Interviewer: The target is a trigger factor C-terminal domain-containing protein from Lactonifactor. Its sequence: MGCSDYVKELKYLQIRLDQSNMDEPQIKEALLEKAAEQSTIDVPEDQVQREYTALVQAAKQKIRYEYMAEGKPFYGFPESLYTALESLRAEAYCSVKTELLLQAVIEAEHLEISREELEREGLASAKRLEVTPEMARMFYGDDYGLLKNDLLRRKAIDLIYEHAVLV

The starting minibinder, 78 residues long: RYRRELRRFFRRLLKRYFKVMAEARRRAGGGGPPPPEPLPEELEEEPEEDFSPEALAALEMFADNPEFAREQARKALV

Modelled complex:
């Protein structure tokens, strides 16, 4: 049941990265890729398939939105979607691998989030989305509990970033 | 890279959706107090313009897919 079944060897501290021409989100993404590469992770195919399906659906929804917003009739998805499917599969694989890495880091570092932090971050998210706290609770739960794992992942990413060796 | 682009796109779209939903609720008179001083001619000035094509598309995408909307809202945390 735990992520230790998939992560055989975990290496996430003092990751060296050349940060030339990178902003902070790019640095964090690259660090996660390097940490996952240096670690030994058995990536389960069923999780990759589920993530791939979700990515394809999101890509399809973006395309349909674009047609509707422009008032264009929709006769089917463009060829550019189908040529992107291999890339979407590669993205799904990376996403699952990174998720397993982050879950292992959360466990190894015993990262936790207090109820106070959870509420504060839920309200901050509501402010960024320009919604009332009531609407935010509809999306995240009355106690913002649905955000817990995302905030823990953020803490794990920040920890990797703080311990990185940026050149 | 497709994941980053999708997240940015849906974050912008979700903000538009909530803005449209708030405006639609205001036009329907739901929950809000009535204006304190309506003028007779202004009572005939109900919203006359349809939502933009972008607004209507955002409503259609998320109103029919609440679970998708919740997932995109969660991802916007990042």
């Amino acid at each position: 049941m735990g992520c230790s079944d998939y992560v055989k060897e975990l290496k996430y501290l003092q990751i060296r990265l050349d940060q030339s021409n990178m902003d902070e989100p790019q640095i964090k993404e690259a660090l996660l890729e390097k940490a996952a590469e240096q670690s030994t992770i058995d990536v389960p195919e069923d999780q990759v398939q589920r993530e791939y399906t979700a990515l394809v659906q999101a890509a399809k929804q973006k395309i349909r939105y674009e047609y509707m917003a422009e008032g264009k009739p929709f006769y089917g998805f463009p060829e550019s979607l189908y040529t992107a499917l291999e890339s979407l599969r590669a993205e799904a694989y990376c996403s699952v691998k990174t998720e397993l890495l982050l879950q292992a880091v959360i466990e190894a570092e015993h990262l936790e989030i207090s109820r106070e932090e959870l509420e504060r971050e839920g309200l901050a998210s509501a402010k960024r989305l320009e919604v009332t706290p009531e609407m935010a609770r509809m999306f995240y739960g009355d106690d913002y509990g649905l955000l817990k794992n995302d905030l823990l992942r953020r803490k794990a990413i920040d920890l990797i970033y703080e311990h990185a060796v940026l050149v | 890279r497709y994941r980053r682009e999708l997240r940015r796109f849906f974050r912008r779209l979700l903000k538009r959706y909530f803005k449209v939903m708030a405006e639609a609720r205001r036009r329907a008179g739901g929950g809000g107090p009535p204006p304190p001083e309506p003028l007779p001619e202004e009572l005939e000035e109900e919203p006359e313009e349809d939502f933009s094509p972008e607004a209507l598309a955002a409503l259609e995408m998320f109103a029919d897919n609440p679970e998708f909307a919740r997932e995109q809202a969660r991802k916007a945390l990042v």

Where does it sit?

Designer: On a mostly helical surface that includes target A58, Y65, L129 and F139, along with acidic E91 and D150. Every structure and binding change here is computed, reflecting a model's assessment of each variant's interface rather than a measurement.

Interviewer: What does F18->L/M61->I do in the binder?

Designer: It is expected to enhance affinity, and becomes the parent sequence. In helix 2, I61 keeps methionine's contacts with target Q61 and Y65 and adds R64 and M68. In helix 1, L18 still meets target L129, V131 and F139 but loses M135. Branched isoleucine may fit its patch better, though the two effects cannot be separated.

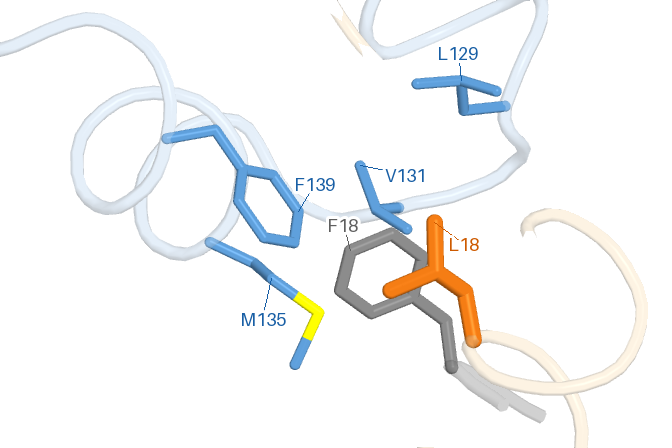
F18->L, with the old side chain gray, the new one orange, and target L129, V131, M135 and F139 blue. Only one of the repeated predictions is pictured each time, with dashes for its possible hydrogen bonds; a bond that most other predictions lack is treated as absent in the text.

Interviewer: And Y2->M/E54->I?

Designer: That pair is expected to reduce affinity sharply. Binder Y2 lies against target A84, S87 and L88, and binder E54 against target Y65. The variant cannot be placed reliably, so losing either the ring or the acid could be responsible.

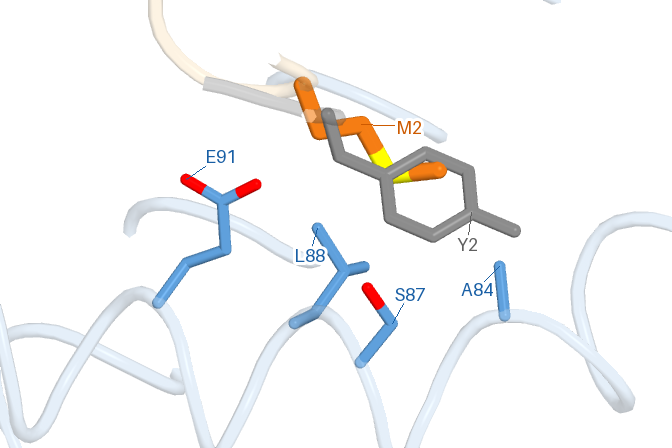
Y2->M beside target A84, S87, L88 and E91.

Interviewer: What about R11->Y?

Designer: This substitution is expected to enhance affinity and is carried forward. Arginine at this helix 1 position has no stable partner, whereas tyrosine rests against target L129. An aromatic ring plausibly suits that leucine better than a flexible, charged side chain.

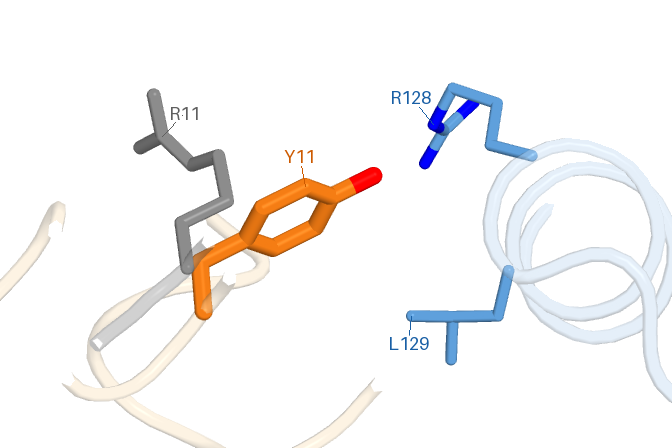
R11->Y near target R128 and L129.

Interviewer: How does Y11->R/I61->T fare?

Designer: It is expected to reduce affinity greatly, and no dependable complex emerges. Restoring R11 recreates the previous parent sequence, which docks well, so I61->T is implicated. Smaller, polar threonine probably cannot replace isoleucine against target Q61, Y65 and M68.

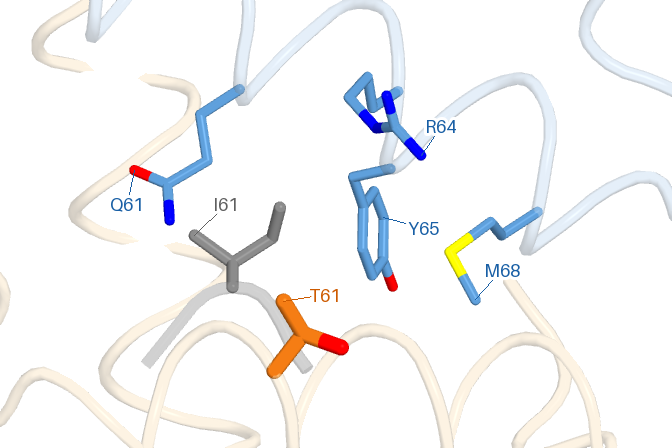
I61->T among target Q61, R64, Y65 and M68.

Interviewer: What happens with F9->Q/F68->Y?

Designer: A large reduction in affinity is expected, with the binder's placement uncertain. In the parent sequence, F9 covers target Q61, K62 and Y65, while F68 in helix 3 covers target A54, Q57, A58 and Q61. Both substitutions add polar groups that may be costly to bury.

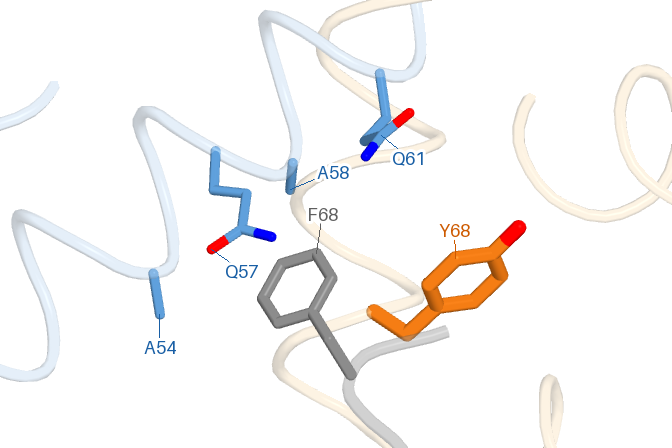
F68->Y, laid onto the earlier design's pose, with target A54, Q57, A58 and Q61.

Interviewer: And F9->A/D64->E?

Designer: This is also expected to reduce affinity steeply, leaving no trustworthy arrangement. Alanine removes the ring lying across target Q61, K62 and Y65, whereas binder D64 only grazes target Q61. The missing ring seems the likelier cause.

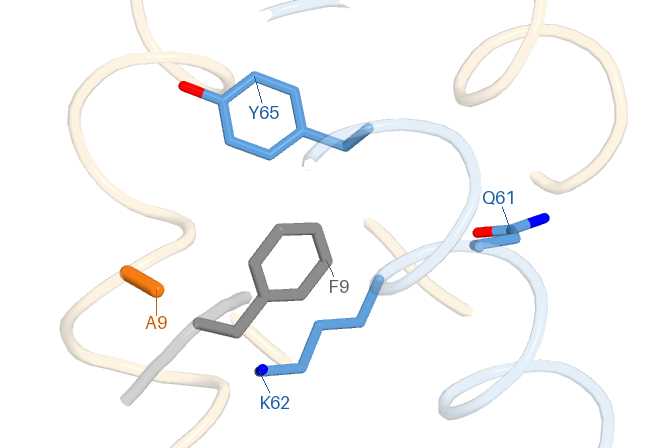
F9->A facing target Q61, K62 and Y65.

Interviewer: What comes of P36->F/L43->V/D64->E/V78->R?

Designer: Together they are expected to enhance affinity, and all four join the parent sequence. Binder E64, longer than aspartate, forms a salt bridge with target R64. At the binder's tail, valine's contacts with target D150 and R154 give way to an arginine that pairs with target E99 and lies against D150 and R153, despite the latter's like charge. Binder loop positions 36 and 43 have no lasting contact before or after, so the new charge pairs are the plausible explanation.

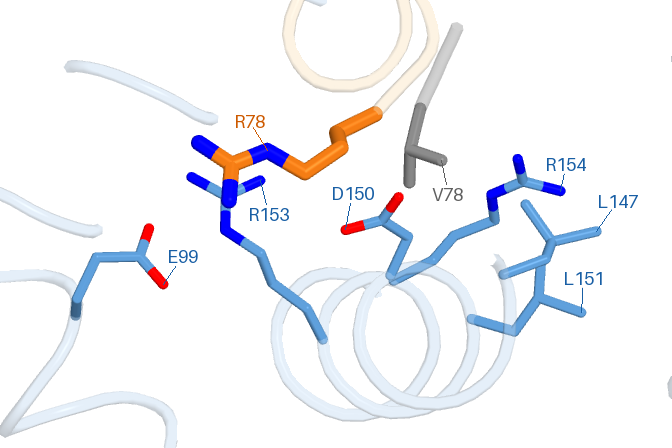
V78->R with target E99, D150, R153 and R154.

Interviewer: What about Y11->F/K15->R?

Designer: It is expected to reduce affinity markedly. Both positions go from glancing contact to packing against target L129, with R15 also meeting target E130. Elsewhere, binder L18, A73 and R74 lose target L129, F139 and Y140, respectively. Closer local packing may come at the wider interface's expense.

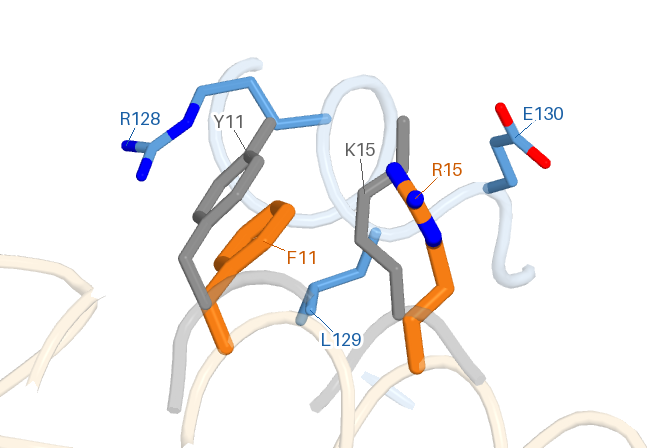
Y11->F/K15->R alongside target R128, L129 and E130.

Interviewer: And R7->E/E64->Q/N65->R/R78->I?

Designer: Those are expected to reduce affinity severely, and the binder finds no convincing position. The charges that pair with target R64 and E99 disappear, and binder position 7 becomes acidic near target E29. Poorer charge matching is a reasonable inference.

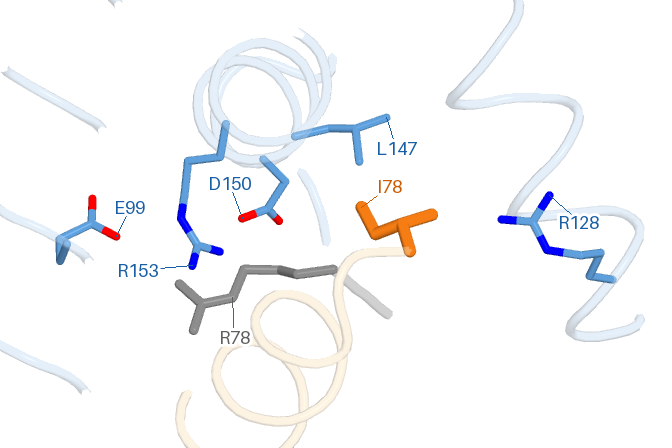
R78->I near target E99, D150 and R153.

Interviewer: How about R3->K/L13->A/E60->A/Q72->R?

Designer: Expected affinity is greatly reduced, with no reliable structure to inspect. In the parent sequence, R3 forms salt bridges with target E29, E33 and E91, a network lysine may not reproduce. The alanines also trim side chains that meet target Y65 and M68. Any of the four could contribute.

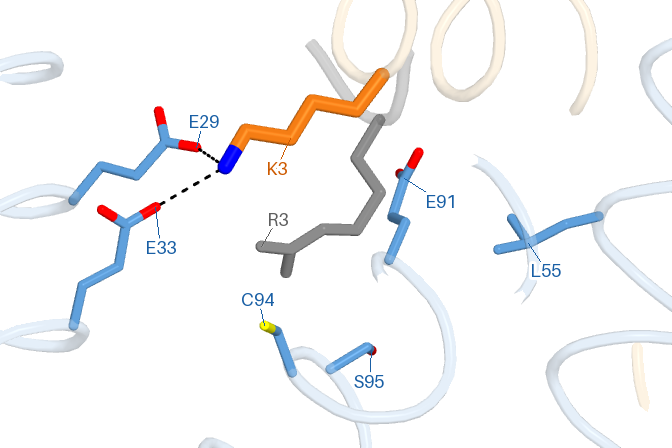
R3->K with target E29, E33, L55, E91 and S95.

Interviewer: What does F9->K/L18->Q do?

Designer: It is expected to reduce affinity strongly, and the docking becomes uncertain. Lysine puts a positive charge where the ring meets target K62, and glutamine brings polarity to target L129 and V131. Every replacement of binder F9 so far fares badly, though always alongside another substitution.

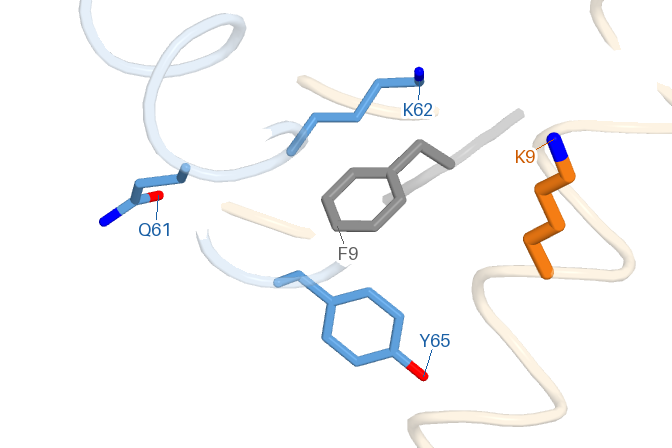
F9->K, laid onto the earlier design's pose, with target Q61, K62 and Y65.

Interviewer: And E54->Q by itself?

Designer: That is expected to reduce affinity substantially. Glutamate in helix 2 rests against target Y65, while glutamine only brushes Y65 and A69. The charge may matter, but these modest contact changes do not explain so large an effect.

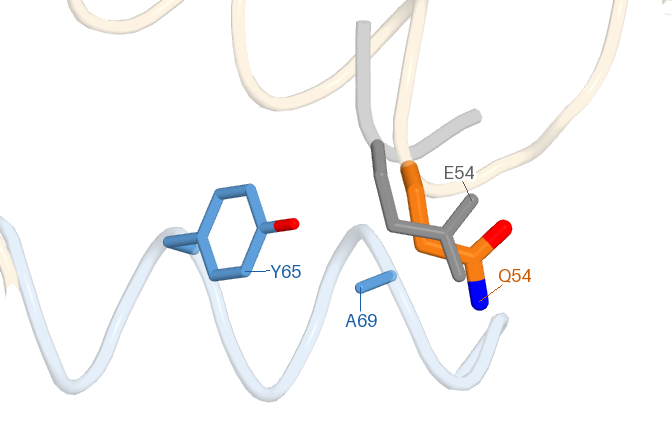
E54->Q beside target Y65 and A69.

Interviewer: What follows from R4->L/R78->N?

Designer: The pair is expected to reduce affinity sharply. Binder L4 still touches target E29 but cannot form arginine's salt bridge. Binder N78 loses the bridge to target E99 and only skims D150, R153 and R154. Leaving those acids unpaired probably accounts for the loss.

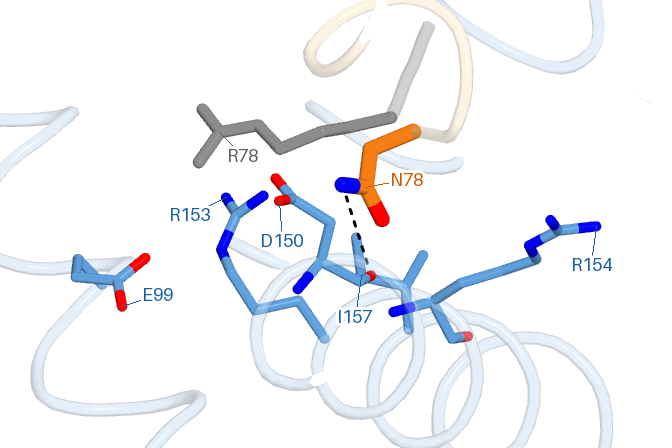
R78->N with target E99, D150, R153 and R154.

Interviewer: And L6->V/Y11->H?

Designer: A steep reduction in affinity is expected. Leucine reaches target A58, A59 and K62, but the shorter valine reaches only A58. Histidine gives up tyrosine's light contact with target R128 and L129. Helix 1 seems to need the larger side chain at one or both positions.

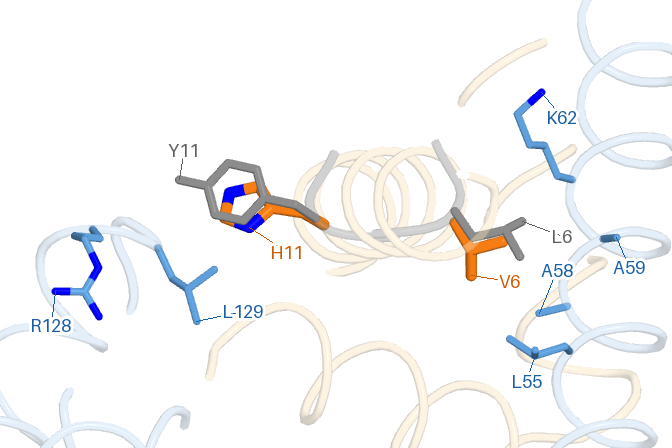
L6->V/Y11->H with target A58, A59, K62, R128 and L129.

Interviewer: How does R74->A/R78->Q compare?

Designer: It is expected to reduce affinity greatly. Binder R74 lies along target F139, Y140 and L146, whereas alanine merely grazes target D150. Binder Q78 hydrogen-bonds to that aspartate's backbone but loses the salt bridge to target E99. Arginine may offer both packing length and charge at this end.

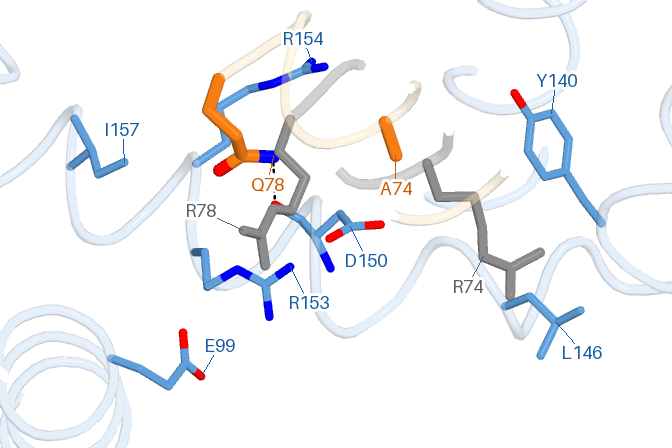
R74->A/R78->Q with target E99, Y140, L146 and D150.

Interviewer: What about R1->S/Y2->L?

Designer: This variant is expected to enhance affinity and becomes the parent sequence. Binder L2 loses target A84 but keeps S87, L88 and the backbone hydrogen bond to E91. Binder S1 gives up its position's hydrogen bond to that glutamate. Elsewhere, binder R7 gains a salt bridge to target E51, and binder F10 meets target Q61, while some contacts with target L129 and F139 lapse. Helix 1 may settle more favorably, but the local contacts do not explain the gain.

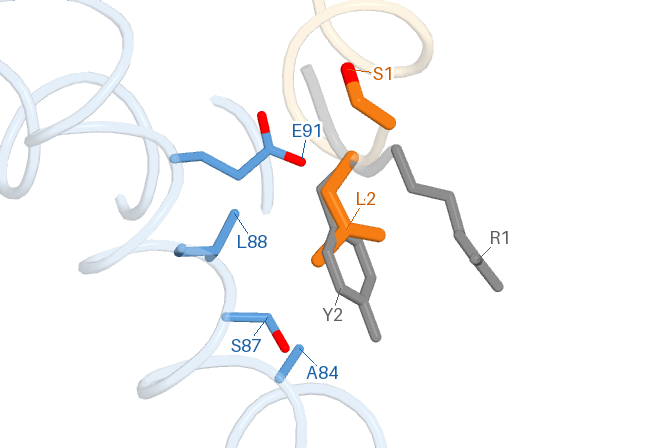
R1->S/Y2->L beside target A84, S87, L88 and E91.

Interviewer: And R3->E/R7->N/P53->Y/I61->Q?

Designer: They are expected to reduce affinity heavily, with no credible placement. Binder E3 would face the like charge of target E91, and binder N7 cannot form a salt bridge with target E51. Tyrosine adds bulk near target A69, and glutamine replaces hydrophobic packing against target Y65 and M68. Their individual effects are unresolved.

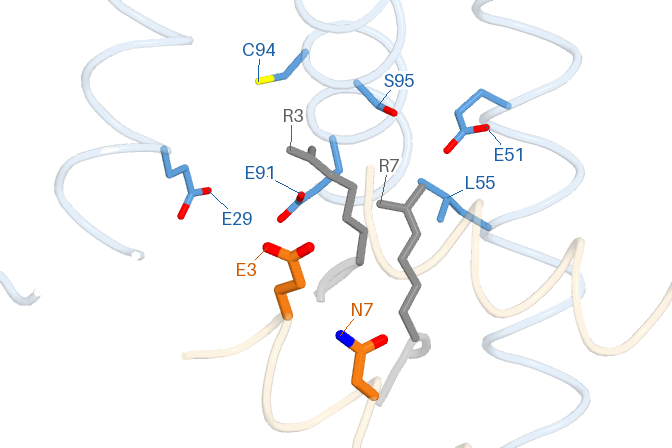
R3->E/R7->N, laid onto the earlier design's pose, with target E29, E51, L55 and E91.

Interviewer: Which design comes out best overall?

Designer: The one carrying R1->S/Y2->L/R11->Y/F18->L/P36->F/L43->V/M61->I/D64->E/V78->R. Its interface is confidently predicted, and the combination is expected to enhance affinity greatly over the start. Its sequence: SLRRELRRFFYRLLKRYLKVMAEARRRAGGGGPPPFEPLPEEVEEEPEEDFSPEALAALEIFAENPEFAREQARKALR

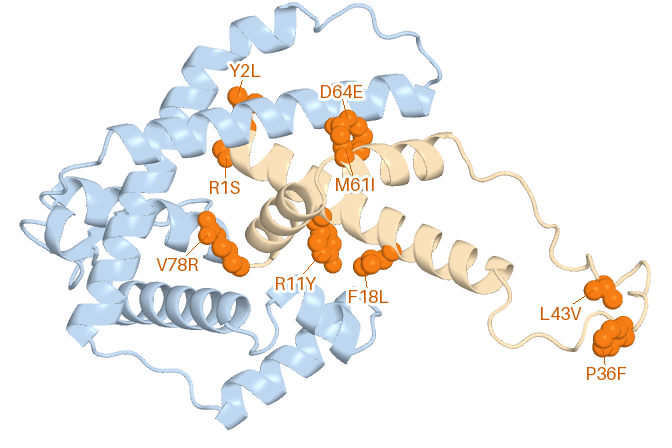
The whole final complex, with the target pale blue, the binder pale orange and side chains that differ from the start as orange spheres.

Interviewer: So what does this target want from a binder?

Designer: The predictions favor a hydrophobic center, with binder L6, F9, F10, L13, I61 and F68 covering the target helix from A54 to M68. Nearby, they favor binder leucines at 2 and 18, against target L88 and V131. Single substitutions support tyrosine over arginine at binder position 11 and glutamate over glutamine at 54, although neither holds a firm contact in the final complex.

Around that center, they favor complementary charges. Binder R3, R4, R7, R74 and R78 pair with target E91, E29, E51, D150 and E99, respectively, and binder E64 pairs with target R64.

They disfavor shrinking the central side chains, making them polar, or neutralizing or reversing the paired charges. Even conservative substitutions can carry a large predicted cost. Because most substitutions come in groups, the overall pattern is better supported than any one residue's share in it.